Scientist: Which surface of the target does this minibinder cover?

Colleague: A patch of strands and neighbouring loops on a glyoxalase/bleomycin resistance protein/dioxygenase from the Terrabacteria group, with aromatic side chains flanked by charged ones. All the structures and effects we discuss are computed, and none has been confirmed by experiment.

Scientist: The target sequence is: MLKSLYPVIMTQNVAGLQAFFVDYFGFEETFVSDWYVSLRLKEHEIAFLASDHETIPQGFRQVAQGILVNVEVEDITDIHERIQQDRPDSIVLSLRDEEFGQRHFIVAIDGLLVDVIQEIEPSDSFKEHFQEAFYHE

The 86-residue starting binder, our first reference, is: SNYTKEEVEELIEELREFAQAVANFEDIDESRKDLKEKVEAIKESFNEEDKEEMQDIIDSFETSDYPPSLIDATLRIIFLIEDVYN

The two are predicted to dock like this:
């Protein structure tokens, strides 16, 4: 039976990713070293591992790629303003409302994509399409 | 409880020091054995569900050779002790 599930993100900047999640989302630092950091917020866990570290199997030492980490928050406004002020070039998708019911922006940090999301009401057009598809079995 | 707050806090600190020793590639054979015994002892004060959960974590703690896995097992021990005693 599953006991836990959390990502360990291989990165060139363990300290930078640590600071990002702590400073903007309030994660607690549960373990800190120069090559491995573990963070927790309630039941949510994420860890960062130096991408060149000898503990990674030979042939797999690389920066994590093709990962988009979703971070859902109650209110995106202050977090977006802080990131926009502190590191505007890190925002690779500007704040926008999606028809399917998300207000979000995407930050790139040392090869990791973080999608910061606030749930919102879907557009009327999207709700009508979803209801139509449901009824057309 | 069989354990004072100070005793629990001291064990948690020893476990945190152990995780750092693992990350620093220090010789951890004796400290791992000593901490396993201390964790098995405090586990006996837990309810049956928490004892079973702790035993599974202890098994990982005892057998892990991969440093991130051993650090994780050590943190899981700490988290469960904190959950029981907080």
């Amino acid at each position: 039976m599953l006991k836990s599930l959390y990502p360990v993100i291989m990165t060139q900047n363990v300290a930078g990713l640590q600071a990002f999640f702590v400073d903007y989302f309030g994660f607690e630092e549960t373990f800190v070293s120069d090559w491995y950091v573990s963070l927790r917020l309630k039941e949510h866990e994420i860890a960062f591992l130096a991408s060149d570290h000898e503990t990674i199997p030979q042939g797999f030492r690389q920066v994590a790629q093709g990962i988009l980490v979703n971070v859902e928050v109650e209110d995106i406004t202050d977090i977006h303003e802080r990131i926009q002020q502190d590191r505007p070039d890190s925002i690779v998708l500007s704040l926008r409302d999606e028809e399917f019911g998300q207000r979000h922006f995407i930050v790139a940090i040392d090869g990791l994509l973080v999608d910061v999301i606030q749930e919102i009401e879907p557009s009327d057009s999207f709700k009508e399409h979803f209801q139509e598809a449901f009824y057309h079995e | 409880s069989n354990y004072t707050k100070e005793e629990v806090e001291e064990l948690i600190e020893e476990l945190r020091e152990f995780a750092q020793a693992v990350a620093n590639f220090e010789d951890i054979d004796e400290s791992r054995k000593d901490l396993k015994e201390k964790v098995e002892a405090i586990k006996e004060s837990f309810n049956e569900e928490d004892k079973e959960e702790m035993q599974d974590i202890i098994d990982s703690f005892e057998t892990s050779d991969y440093p991130p896995s051993l650090i994780d097992a050590t943190l899981r021990i700490i988290f469960l002790i904190e959950d029981v005693y907080n």

Good or bad for binding: changing the binder's glutamine 20 to isoleucine, arginine 76 to alanine and phenylalanine 79 to valine?

Colleague: Very bad, by prediction. In the reference, Gln20 in helix 1 touches target Phe31 and hydrogen-bonds to the Val32 backbone. In helix 4, Arg76 forms a salt bridge with target Glu45, and Phe79 rests on Thr30 and Arg40. The replacements can make neither polar bond, but the variant has no reliable pose to inspect.

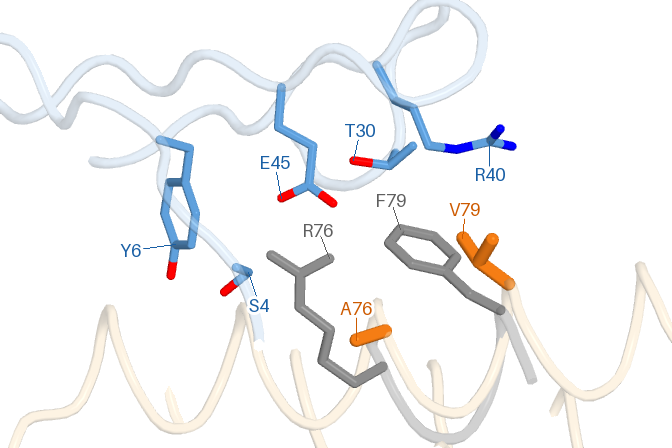
Phenylalanine 79 to valine and arginine 76 to alanine near target Thr30, Arg40 and Glu45, with old side chains gray, new ones orange and target residues blue. Only one of the repeated predictions is pictured each time, with dashes for its possible hydrogen bonds; a bond that most other predictions lack is treated as absent in the text.

Scientist: Do alanine 19 to histidine, phenylalanine 25 to tyrosine and aspartate 72 to asparagine make the association less stable?

Colleague: Yes, far less stable in the prediction. Originally Ala19 meets target Phe31, the loop residue Phe25 meets His53 and Thr55, and Asp72 hydrogen-bonds to Tyr6. The variant's placement is uncertain, so I cannot single out a cause.

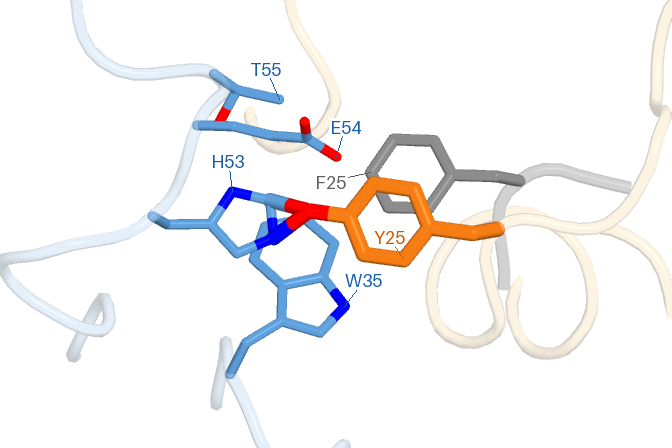
Phenylalanine 25 to tyrosine beside target His53, Glu54 and Thr55.

Scientist: Is weaker binding predicted with isoleucine 71 to tyrosine and aspartate 72 to leucine, both in helix 4?

Colleague: Yes, it is predicted to be much weaker. Ile71 normally fits against target Phe31 and Tyr36. Tyrosine may crowd them, and leucine cannot hydrogen-bond to target Tyr6, but without a dependable pose that is inference.

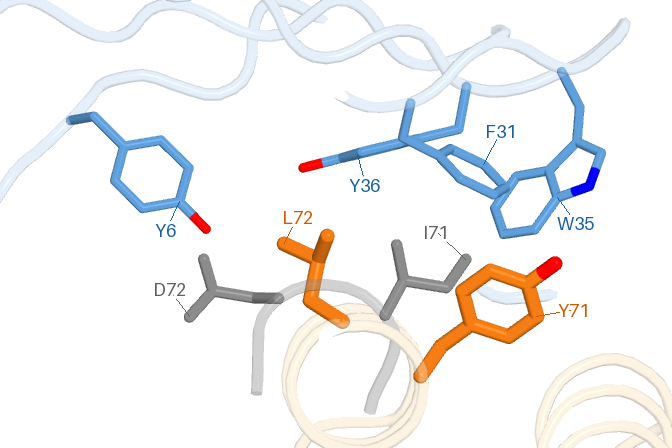
Isoleucine 71 to tyrosine and aspartate 72 to leucine near target Tyr6, Phe31 and Tyr36.

Scientist: What is the impact of glutamine 20 to methionine with tyrosine 66 to aspartate?

Colleague: Predicted binding strength decreases, and no convincing pose emerges. Methionine lacks the amide that bonds to target Val32. Aspartate lacks the ring that Tyr66, in a binder loop, lays against target Thr55 while bonding to its backbone. Either loss could matter.

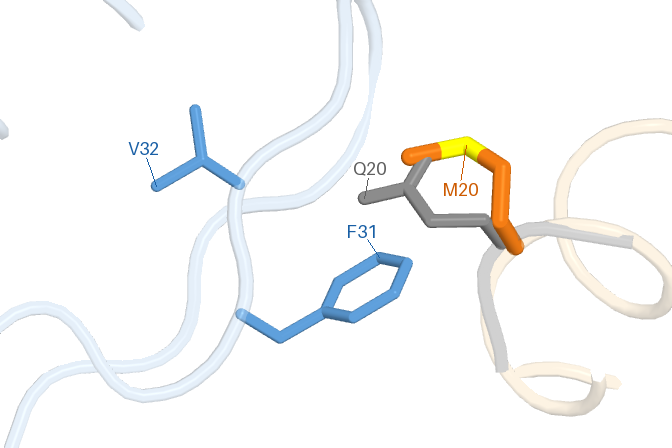
Glutamine 20 to methionine beside target Phe31 and Val32.

Scientist: Good or bad: tyrosine 66 to asparagine, isoleucine 71 to phenylalanine and aspartate 72 to serine?

Colleague: Predicted to be very bad. The contacts with target Thr55, Phe31, Tyr36 and Tyr6 are all at stake together, and the new arrangement is too uncertain to show which suffers.

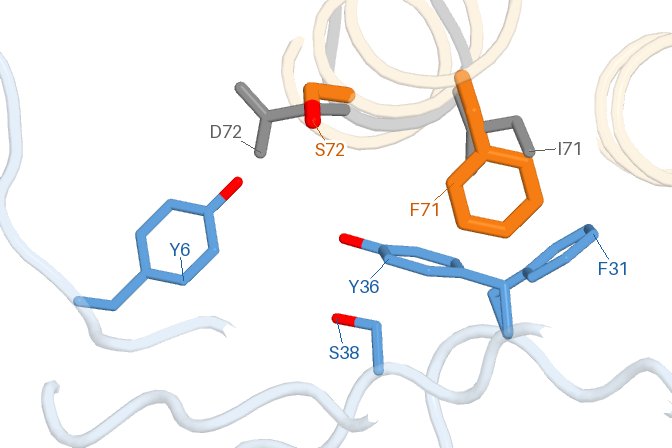
Isoleucine 71 to phenylalanine and aspartate 72 to serine, laid onto the reference pose near target Tyr6, Phe31 and Tyr36.

Scientist: Does isoleucine 71 to phenylalanine with phenylalanine 79 to isoleucine destabilize the complex?

Colleague: Yes, greatly, as modelled, and again the binder has no settled position. Every variant so far with a ring at 71 fares badly, suggesting limited room by target Phe31 and Tyr36. However, this one also removes the ring facing Thr30 and Arg40.

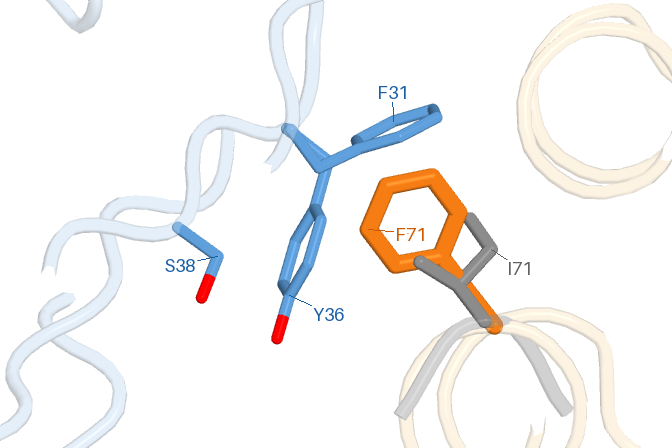
Isoleucine 71 to phenylalanine, laid onto the reference pose beside target Phe31 and Tyr36.

Scientist: Is alanine 19 to methionine predicted to give weaker binding?

Colleague: No, better binding is predicted, and this becomes the reference. Both residues touch target Phe31, but flexible, nonpolar methionine may cover more of the ring. The gain comes even though binder Leu75 loses its own contact with Phe31.

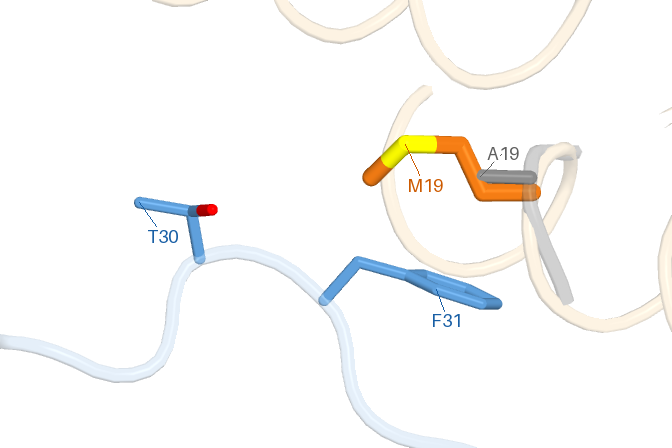
Alanine 19 to methionine beside target Thr30 and Phe31.

Scientist: What do phenylalanine 25 to tryptophan, tyrosine 66 to leucine and proline 68 to alanine do?

Colleague: They lower predicted binding strength. Trp25 trades target His53 for Glu54 and Thr55, while Leu66 loses hold of Thr55. Early in helix 4, Ala68 keeps target Tyr36 but gives up Trp35. Thinner packing is a plausible explanation.

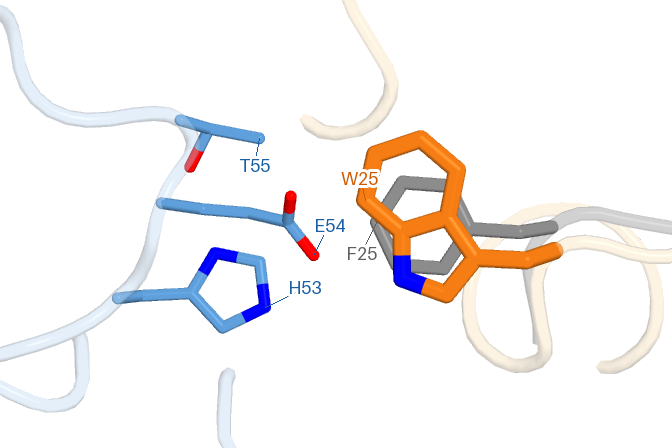
Phenylalanine 25 to tryptophan near target His53, Glu54 and Thr55.

Scientist: Good or bad: methionine 19 to alanine, proline 68 to valine and arginine 76 to histidine?

Colleague: Good, the prediction says, so all three carry forward. Ala19 still touches target Phe31, and Val68 keeps both Trp35 and Tyr36. His76 exchanges the salt bridge to target Glu45 for a hydrogen bond and also leans on Tyr6. Binder Asp72 gains a hydrogen bond to Tyr36 and no longer sits near the like-charged Glu45. That better polar fit may help, though the credit is shared.

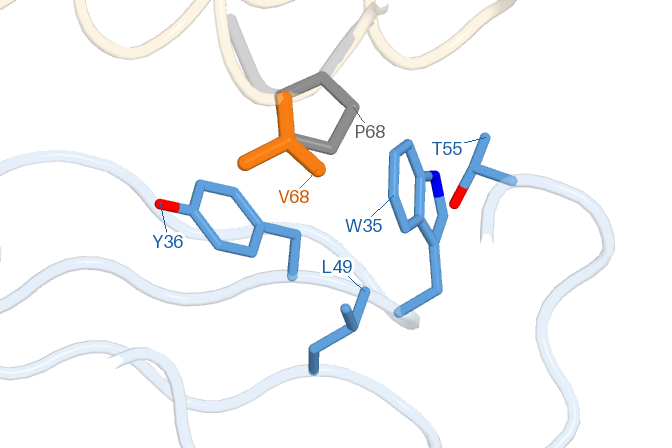
Proline 68 to valine beside target Trp35 and Tyr36.

Scientist: Does phenylalanine 79 to methionine make the association less stable?

Colleague: Yes, computed stability falls. Methionine keeps target Arg40 but loses Thr30. A broad, flat ring seems better at spanning the two strand residues.

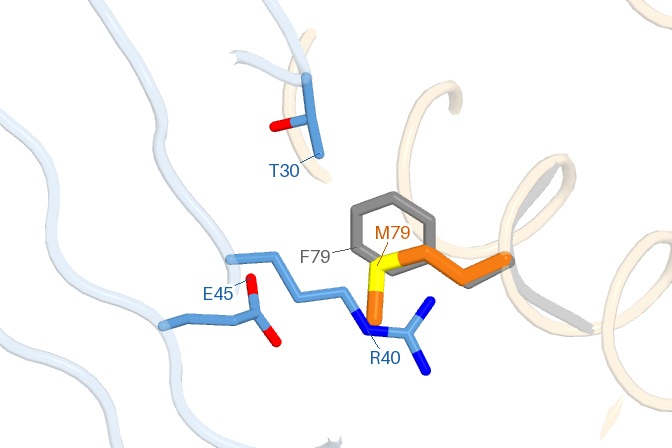
Phenylalanine 79 to methionine near target Thr30 and Arg40.

Scientist: Is the aspartate 72 to lysine variant expected to bind less well than the reference?

Colleague: Yes, far weaker binding is predicted. Lysine gains a salt bridge to target Glu45 and a hydrogen bond to Ser38, but loses the bonds to Tyr6 and Tyr36. Binder His76 also leaves Tyr6, and binder Asp56 loses its salt bridge to target Lys3. The long side chain apparently disturbs more than its charge repays.

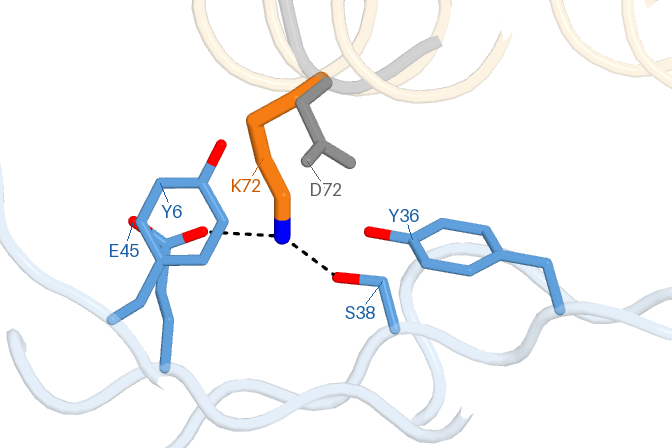
Aspartate 72 to lysine among target Tyr6, Tyr36, Ser38 and Glu45.

Scientist: How does leucine 75 to histidine, in helix 4, affect predicted binding strength?

Colleague: It drops sharply in the prediction. Leucine sits against target Phe31, whereas histidine only grazes Thr30. A polar ring seems a poor substitute at this greasy spot.

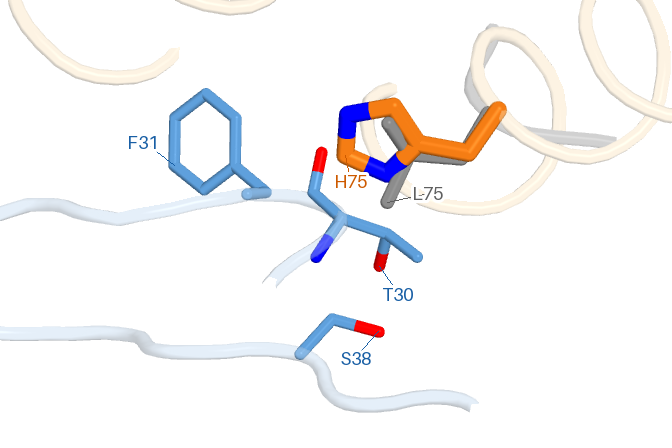
Leucine 75 to histidine near target Thr30 and Phe31.

Scientist: Good or bad: phenylalanine 25 to tyrosine with tyrosine 66 to leucine?

Colleague: Very bad, as computed. Tyr25 gains a hydrogen bond to target Glu54, but both positions lose Thr55. Binder Asp72 also parts from target Tyr36 and ends up near Glu45, while binder His76 leaves Tyr6, so the disturbance appears to spread.

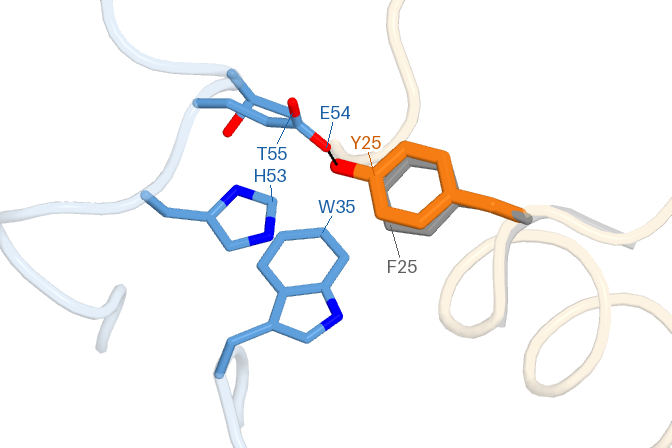
Phenylalanine 25 to tyrosine near target His53, Glu54 and Thr55.

Scientist: Do isoleucine 71 to valine and glutamate 82 to aspartate, further along helix 4, reduce stability?

Colleague: Yes, by a large predicted margin. Ile71 now reaches target Phe31, Trp35 and Tyr36, but valine reaches only Phe31. Asp82 loses glutamate's faint contact with target Arg40, and binder Asp72 again slips from Tyr36 toward Glu45. Both replacements are a carbon shorter, and either may lack the reach.

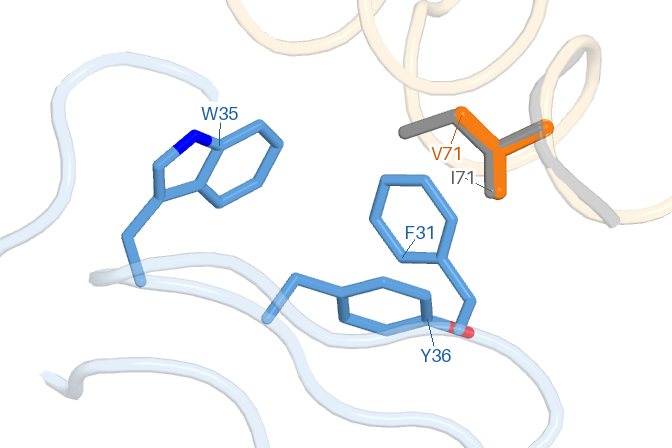
Isoleucine 71 to valine beside target Phe31, Trp35 and Tyr36.

Scientist: Would you expect phenylalanine 25 to tyrosine with aspartate 72 to arginine to bind less well?

Colleague: Yes, much weaker binding is predicted. Arg72 keeps target Tyr6 but loses Tyr36. Tyr25 bonds to target Glu54, while it and binder Tyr66 leave Thr55. This echoes the lysine result, although the tyrosine could contribute too.

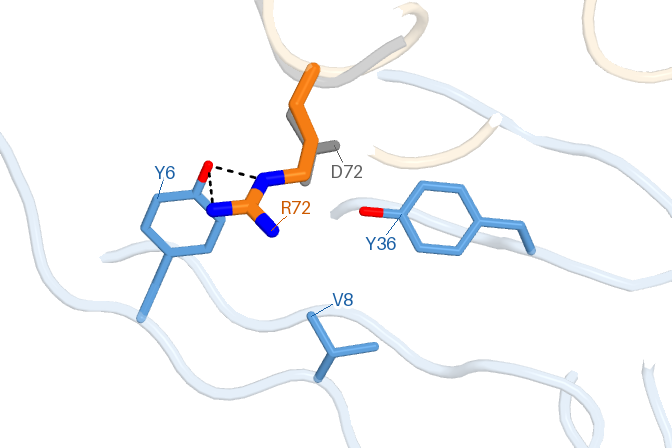
Aspartate 72 to arginine near target Tyr6 and Tyr36.

Scientist: What is the effect of alanine 23 to serine, aspartate 56 to isoleucine and isoleucine 71 to valine?

Colleague: Modelled binding weakens. In helix 1, Ser23 preserves alanine's contacts with target Phe31 and Trp35. In helix 3, Ile56 touches target Lys3 but cannot pair with its charge, and Val71 loses Trp35. Those two losses are the likelier causes.

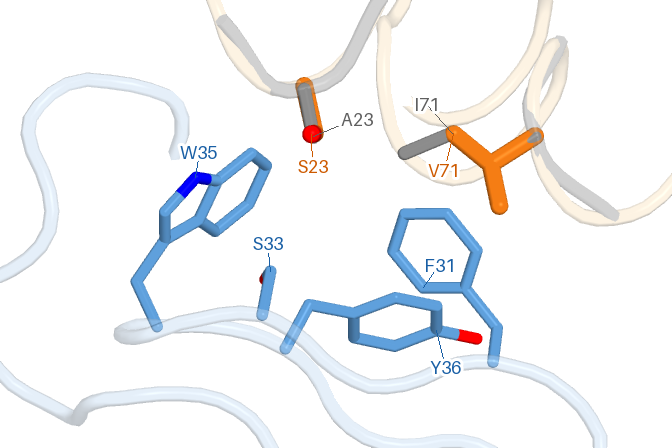
Alanine 23 to serine and isoleucine 71 to valine around target Phe31, Trp35 and Tyr36.

Scientist: Good or bad: phenylalanine 25 to serine with serine 60 to aspartate, in helix 3?

Colleague: Good, by prediction, making this the new reference. Ser25 gives up target His53 and Thr55, and neither residue at 60 has a lasting partner here. The contacts do not explain the gain, but the ring at 25 is evidently dispensable.

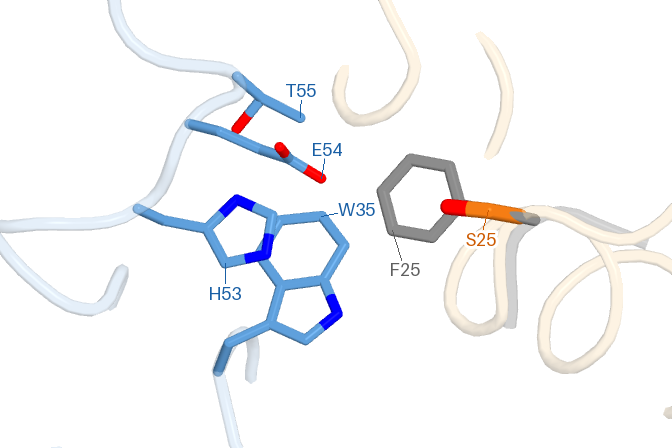
Phenylalanine 25 to serine near target His53, Glu54 and Thr55.

Scientist: Do alanine 19 to methionine, aspartate 56 to serine and aspartate 72 to glycine make the association less stable?

Colleague: No, it is predicted to become more stable, and all three are kept. Met19 lies on target Phe31, and Ser56 holds Lys3 by a hydrogen bond instead of a salt bridge. Gly72 loses both tyrosine bonds and only brushes target Tyr6. Binder Leu75 gains Thr30, while binder Ile71 loses Trp35 and His76 loses Tyr6. Methionine helped alone earlier, so it may contribute, but glycine's own effect is unknown.

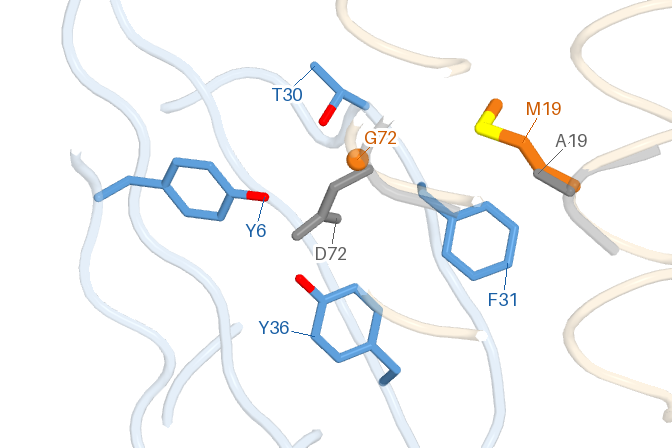
Aspartate 72 to glycine and alanine 19 to methionine near target Tyr6, Phe31 and Tyr36.

Scientist: Is weaker binding predicted for tyrosine 66 to tryptophan?

Colleague: No, comparable binding is predicted, so the reference stays. Tyr66 by now has no persistent partner. Tryptophan restores packing and a hydrogen bond to the backbone of target Thr55, which apparently add little.

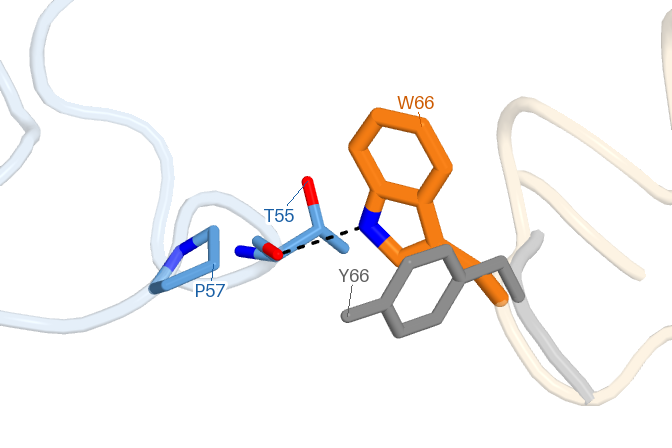
Tyrosine 66 to tryptophan near target Thr55 and Pro57.

Scientist: Which design is best overall?

Colleague: The current reference, with a confidently modelled interface and far better predicted binding than the start. It carries Met19, Ser25, Ser56, Asp60, Val68, Gly72 and His76, and reads: SNYTKEEVEELIEELREFMQAVANSEDIDESRKDLKEKVEAIKESFNEEDKEEMQSIIDDFETSDYPVSLIGATLHIIFLIEDVYN

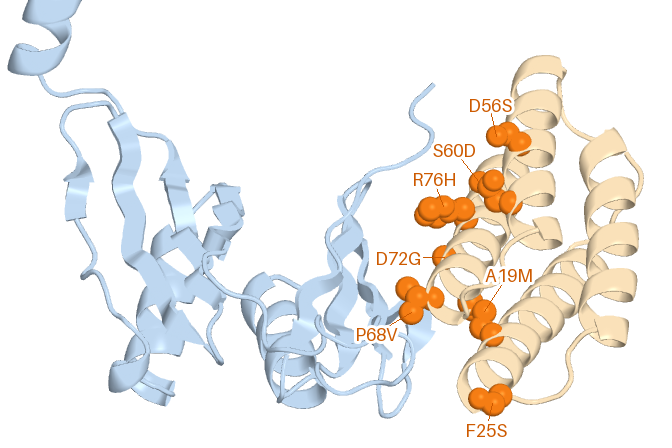
The whole final complex, with the target pale blue, the binder pale orange and side chains that differ from the start as orange spheres.

Scientist: So what does this target want from a binder?

Colleague: The predictions favor nonpolar cover for target Phe31, Trp35 and Tyr36, supplied by binder Met19, Ala23, Val68, Ile71 and Leu75, with Gln20 also bonding to the Val32 backbone. They favor phenylalanine at 79, across target Thr30 and Arg40. Around that core, the best design has polar partners for the target's charges: His76 for Glu45, Glu82 for Arg40, and Ser56 and Asp60 for Lys3. Position 72 accepts aspartate or glycine, and large rings at 25 and 66 need not grip target Thr55.

The predictions argue against lysine at 72, histidine at 75 and methionine at 79, each tested alone. Less certainly, because other replacements came with them, they disfavor arginine at 72, tyrosine or tryptophan at 25, and either a ring or the shorter valine at 71.